# Fitting an antibody to an S1 motif domain

The starting design is an antibody Fv that does not settle into any reliable modelled position on its target, the S1 motif domain of polyribonucleotide nucleotidyltransferase from Nitratidesulfovibrio vulgaris. Nothing here has been made or measured; all structures and outcomes are computed.

Target: GKNYTGKVRKVLEIGAIVEILPNLEALVHISQLDTNRVEQASDVARLGEDMVVKVIEINGDRIRASRKAVLLEEQ

Starting design: VH: QVQLVQSGAEVKKPGASVKVSCKASGYQIKYTSINWMRQAPGQGLEWMGWILAILDKTTYADKFQGRVTFTLDTSISTAYMELSRLRSDDTAVYYCARNRLADGAIDYWGQGTLVTVSS VL: DVVMTQSPLSLPVTLGQPASISCRSSQSLYDSDDGDILHWYLQKPGQSPQLLIYLAGFRESGVPDRFSGSGSGTDFTLKISRVEAEDVGVYYCMQGYQGVTTFGQGTKLEIK

Numbering is sequential along each chain. Antibody residues are marked heavy or light, and all others are the target's. Each mutant is built on, and compared with, the best design so far, called the baseline.

## 1. Heavy Thr32Ser, light Phe58Tyr

Without a reliable starting pose, neither old residue has assignable contacts. How would you describe the impact of these mutations on binding?

Prediction: Positive, most likely, and this mutant becomes the baseline. Light Tyr58 rests on target Leu12 and hydrogen-bonds to the Glu13 backbone, while heavy Ser32 makes no lasting contact. The added hydroxyl may help locate the antibody, though neither mutation is tested alone.

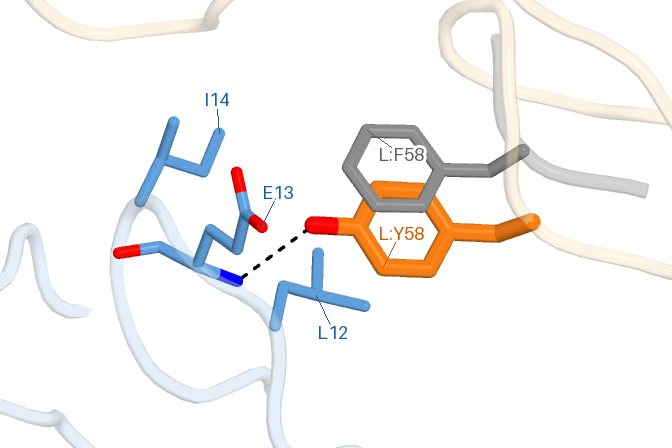
Light Phe58Tyr beside target Leu12, Glu13 and Ile14, with the old side chain gray, the new one orange and target residues blue. Each close-up shows one of several predicted models, with close polar atoms joined by dashes; the discussion ignores those that don't recur across predictions.

## 2. Heavy Leu52Phe/Leu101Ser, light Asp33Glu

Heavy Leu52 grazes target Gly60 and Asp61. Heavy Leu101 lies against Leu24, Asp61 and Ile63, pairing backbones with Ile63, and light Asp33 sits near the likewise negative Glu57. Do these mutations improve affinity?

Prediction: Yes, modelled affinity improves greatly, and all three are kept. Heavy Phe52 covers target Leu24 and Asp61. Heavy Ser101 retains the Ile63 pairing and adds a hydrogen bond to the Glu25 backbone. Light Glu33 meets His29 and forms a salt bridge with Arg64. Broader packing, a satisfied backbone group and better matched charges could all contribute.

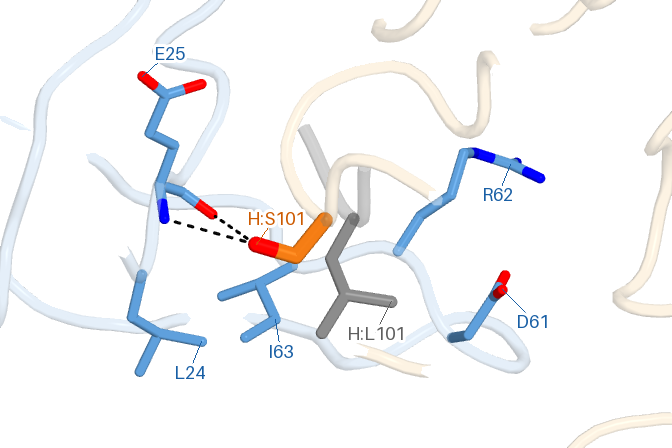
Heavy Leu101Ser among target Leu24, Glu25, Asp61 and Ile63.

## 3. Heavy Ala102Ser, light Gly35Tyr

Heavy Ala102 nestles against target Ile17, Glu25, Ala26 and Leu27; light Gly35 has no steady partner. Does this pair reduce affinity?

Prediction: No, affinity seems to increase, so both join the baseline. Heavy Ser102 gives up Leu27 but hydrogen-bonds to the backbone and side chain of Glu25. Light Tyr35 covers Ile14 and Leu27. These gains apparently outweigh the contacts that other light-chain residues lose with Leu12, Leu27 and His29.

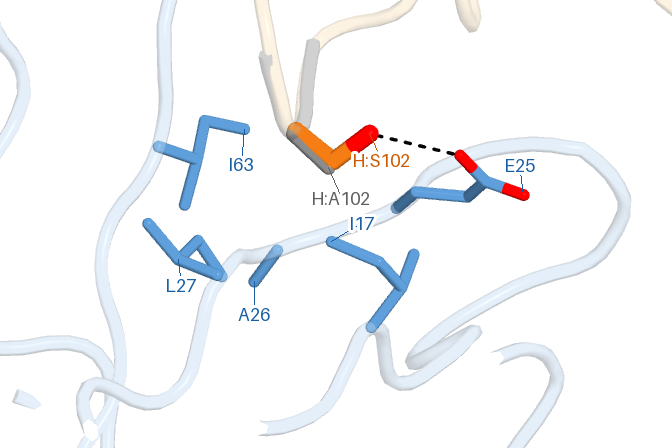
Heavy Ala102Ser with target Ile17, Glu25, Ala26 and Leu27.

## 4. Heavy Ile54Trp/Ser101Arg

Heavy Ile54 only brushes target Leu21 and Leu24, while heavy Ser101 links the backbones of Glu25 and Ile63. Should this mutant be considered a downgrade?

Prediction: Yes, a large one, and it is dropped. Heavy Trp54 reaches Leu24 and Ile63, and heavy Arg101 forms a salt bridge with Asp61. Yet the replaced serine's bond to Glu25 disappears, as does one from heavy Ser102. Extra bulk may disturb the loop's fit against this target strand.

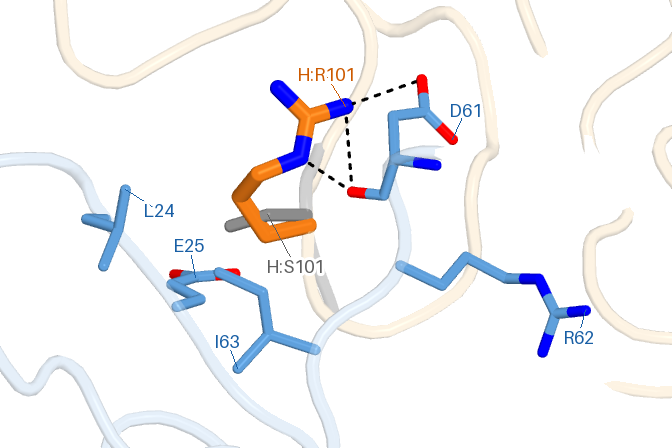
Heavy Ser101Arg with target Leu24, Glu25, Asp61 and Ile63.

## 5. Heavy Lys30Ala, light Tyr97Phe

Neither old residue holds a contact with the target. Does binding survive these mutations intact?

Prediction: Yes, it is expected to stay about the same, and the baseline stands. Neither replacement engages the target, which probably explains why losing a charge and a hydroxyl matters so little.

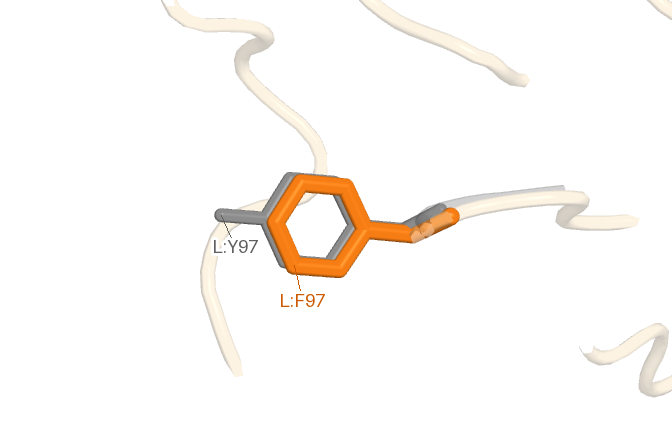
Light Tyr97Phe, with no target residue near enough to draw.

## 6. Heavy Gln28Ile, light Asp31Glu/Tyr97Phe

Light Asp31 skims target Asn59 and Arg62; the other two lack stable contacts. Claim: this mutant binds better than the baseline. Agree or disagree?

Prediction: Disagree; computed binding is about equal, and nothing is kept. Heavy Ile28 meets Pro22, and light Phe97 grazes Arg62. Light Glu31 gains a hydrogen bond to Asn59 and a salt bridge with Arg62. The contacts do not explain why no benefit follows.

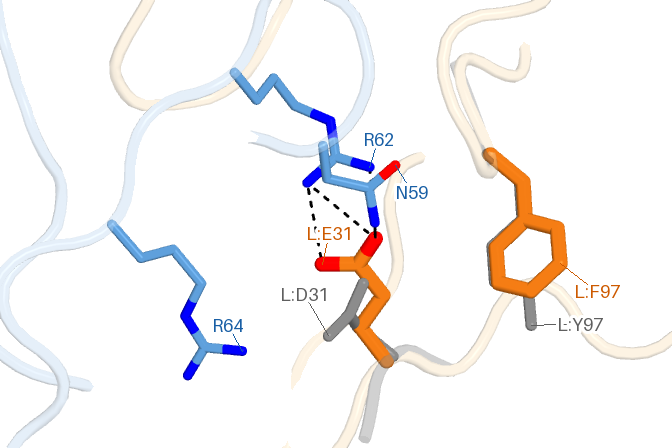
Light Asp31Glu/Tyr97Phe near target Asn59, Arg62 and Arg64.

## 7. Heavy Tyr27Pro/Asp103Gly, light Tyr35Trp

Heavy Tyr27 leans on target Asn23, heavy Asp103 just reaches Arg62, and light Tyr35 covers Ile14 and Leu27. What impact on binding would you expect?

Prediction: Strongly negative, most likely, so the baseline holds. Light Trp35 spreads over more of the target, including Leu12, His29 and Arg64, and heavy Gly103 still grazes Arg62. However, heavy Pro27 loses Asn23 and heavy Tyr31 loses Leu24. Proline may reshape the first heavy-chain loop, though the other mutations could share the blame.

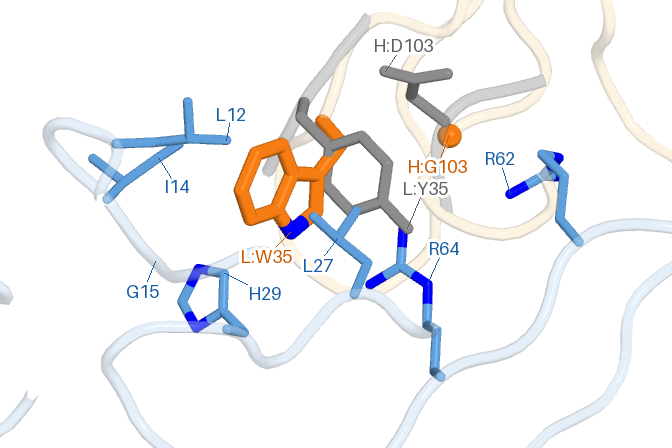
Light Tyr35Trp and heavy Asp103Gly with target Ile14, Leu27, His29 and Arg62.

## 8. Heavy Tyr31His, light Tyr97Phe

Heavy Tyr31 lies across target Leu21 and Leu24, while light Tyr97 has no regular partner. Can you tell whether affinity improves?

Prediction: No gain is expected; affinity is steady and the baseline is unchanged. Heavy His31 exchanges the leucine contacts for a hydrogen bond to the Pro22 backbone, plausibly an even trade. Light Phe97 stays unengaged.

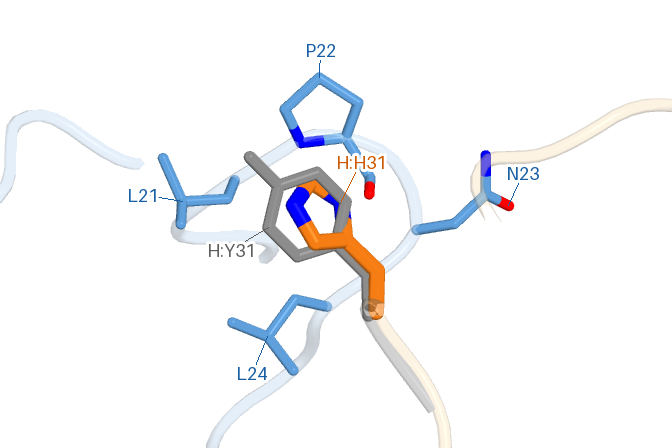
Heavy Tyr31His beside target Leu21, Pro22, Asn23 and Leu24.

## 9. Heavy Gly26Ser, light Ser32Asn

Heavy Gly26 brushes target Asn23, and light Ser32 touches nothing consistently. Do these mutations reduce affinity?

Prediction: No, modelled affinity seems steady, and neither is adopted. Heavy Ser26 has no lasting contact, and light Asn32 only skims Arg64. Both positions appear peripheral.

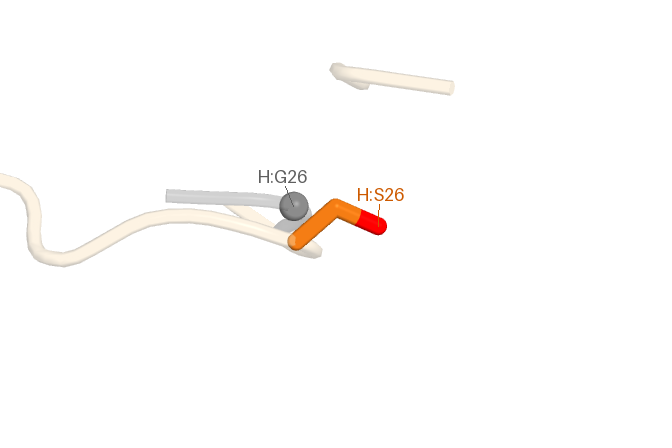
Heavy Gly26Ser, with no target residue within drawing range.

## 10. Heavy Gln28Ile/Tyr31His

Heavy Gln28 lacks a steady partner, whereas heavy Tyr31 rests on target Leu21 and Leu24. Is replacing them together a downgrade?

Prediction: No, essentially a lateral move, which leaves the baseline in place. Heavy Ile28 meets Pro22 and bonds through its backbone to Asn23. Heavy His31 keeps Leu21 and bonds to the Pro22 backbone. Hydrogen bonds on this target loop may do little more than replace those made with water.

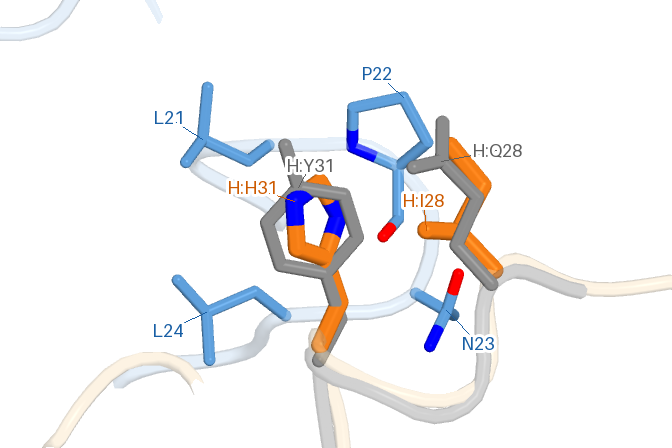
Heavy Gln28Ile/Tyr31His along target Leu21, Pro22, Asn23 and Leu24.

## 11. Heavy Phe52Ile/Gly104Ser, light Gln98Thr

Heavy Phe52 covers target Leu24 and Asp61. Heavy Gly104 grazes Arg62, and light Gln98 grazes Asn59 and Arg62. Does binding come through intact?

Prediction: No, it is expected to weaken, and the mutant is set aside. Heavy Ser104 bonds to Asp61 and presses on Arg62, while light Thr98 loses touch. Heavy Ile52 and heavy Tyr31 both miss Leu24, and heavy Trp50 loses Gly60. The new polar contacts may not repay the lost aromatic packing.

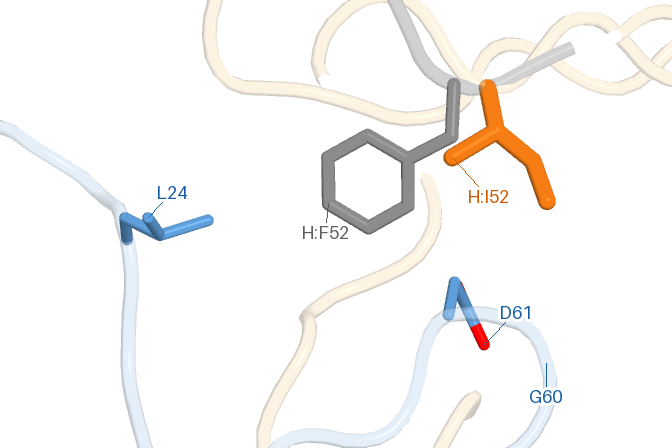
Heavy Phe52Ile with target Leu24, Gly60 and Asp61.

## 12. Heavy Ser102Tyr, light Gly99His

Heavy Ser102 hydrogen-bonds to target Glu25 and touches Ile17 and Ala26; light Gly99 skims Asn59 and Gly60. Claim: these larger side chains make a better binder. Agree or disagree?

Prediction: Disagree; computed binding is worse, so neither stays. Heavy Tyr102 reaches Leu27 and bonds to Lys10 but forfeits the hydrogen bonds to Glu25, a plausible cause of the decline. Light His99 merely brushes Gly60.

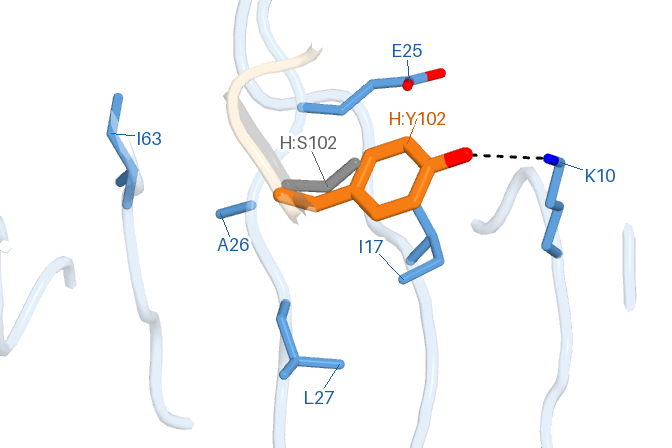
Heavy Ser102Tyr among target Lys10, Ile17, Glu25, Ala26 and Leu27.

## 13. Heavy Ser101Tyr, light Glu33Tyr/Tyr58Met

Heavy Ser101 bridges target Glu25 and Ile63, light Glu33 engages His29 and Arg64, and light Tyr58 rests on Leu12. How would you describe the effect on binding?

Prediction: Very negative, most likely, and the baseline remains. No dependable pose emerges, so there are no new contacts to interpret. Crowding at heavy position 101 and removal of the Arg64 salt bridge are reasonable suspects.

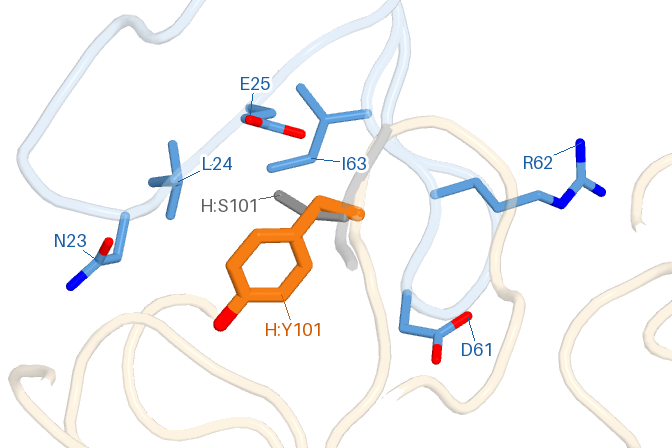
Heavy Ser101Tyr with target Leu24, Glu25, Asp61 and Ile63.

## 14. Heavy Tyr27Arg/Ser101Phe/Gly104Ala

Heavy Tyr27 touches target Asn23, heavy Ser101 bonds to Glu25 and Ile63, and heavy Gly104 just reaches Arg62. Would you say this combination improves affinity?

Prediction: No, modelled affinity drops sharply, and the mutant is discarded. Heavy Arg27 keeps Asn23, and heavy Ala104 meets Arg62. Heavy Phe101 retains the Ile63 pairing and contacts Leu24 and Asp61, but has no hydroxyl for Glu25. Heavy Tyr31 loses Leu24 and heavy Ser33 loses Asp61, suggesting that the mutations displace their neighbours.

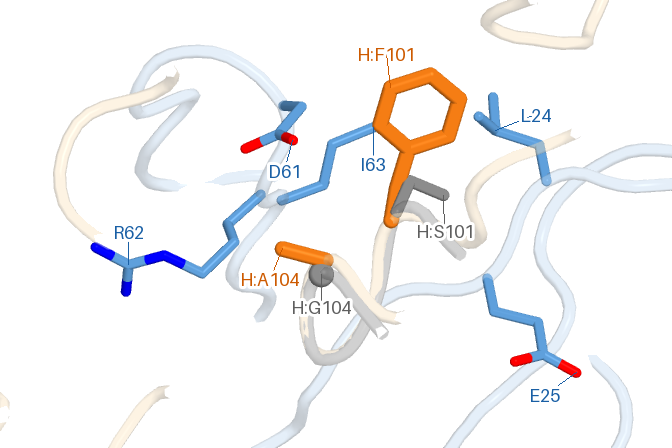
Heavy Ser101Phe/Gly104Ala with target Leu24, Glu25, Asp61, Arg62 and Ile63.

## 15. Heavy Asn99Gly, light Tyr97Phe

Heavy Asn99 hydrogen-bonds to target Asp61; light Tyr97 has no persistent contact. Does this pair reduce affinity?

Prediction: No, computed affinity seems steady, and the baseline is retained. Neither replacement holds the target, and heavy Ser33 also lets go of Asp61. These bonds to Asp61 therefore appear dispensable.

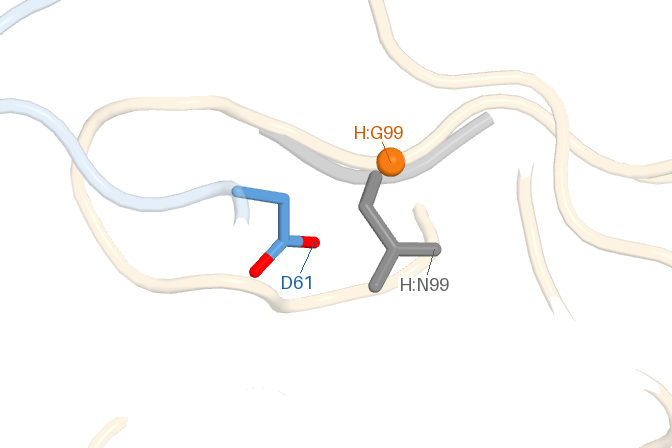
Heavy Asn99Gly beside target Asp61.

## What the target wants

The best design is mutant 3, with a confidently modelled interface and far better predicted binding than the start. It carries heavy Thr32Ser/Leu52Phe/Leu101Ser/Ala102Ser and light Asp33Glu/Gly35Tyr/Phe58Tyr.

Final design: VH: QVQLVQSGAEVKKPGASVKVSCKASGYQIKYSSINWMRQAPGQGLEWMGWIFAILDKTTYADKFQGRVTFTLDTSISTAYMELSRLRSDDTAVYYCARNRSSDGAIDYWGQGTLVTVSS VL: DVVMTQSPLSLPVTLGQPASISCRSSQSLYDSEDYDILHWYLQKPGQSPQLLIYLAGYRESGVPDRFSGSGSGTDFTLKISRVEAEDVGVYYCMQGYQGVTTFGQGTKLEIK

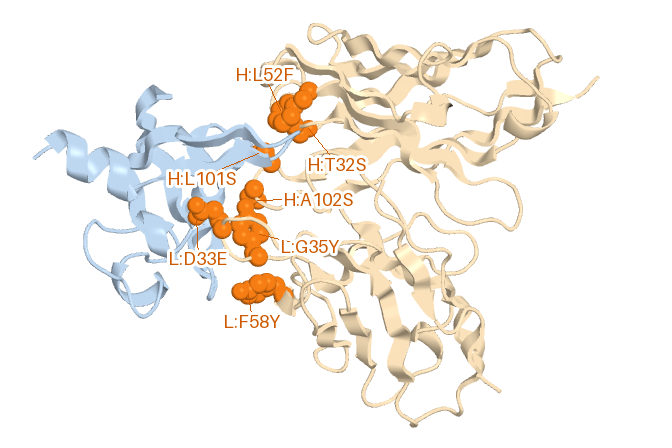
The final complex, with the target pale blue, the antibody pale orange and side chains that differ from the start as orange spheres.

The predictions favor small, hydrogen-bonding side chains at heavy positions 101 and 102, where serines fit against the target strands carrying Glu25 and Ile63. Around them, they favor aromatic rings on hydrophobic patches: heavy Phe52 on Leu24, light Tyr35 on Ile14 and Leu27, and light Tyr58 on Leu12. Light Glu33 supplies an acid long enough to reach Arg64. Because the mutations come in groups, each assignment is an inference.

Extra contacts near target Pro22 or Asn59 bring no clear predicted reward. Mutants that enlarge heavy Gly104, or combine heavy Pro27 and heavy Gly103 with light Trp35, fare worse. Above all, the predictions favor avoiding bulk at heavy positions 101 and 102 and preserving their hydrogen bonds to target Glu25.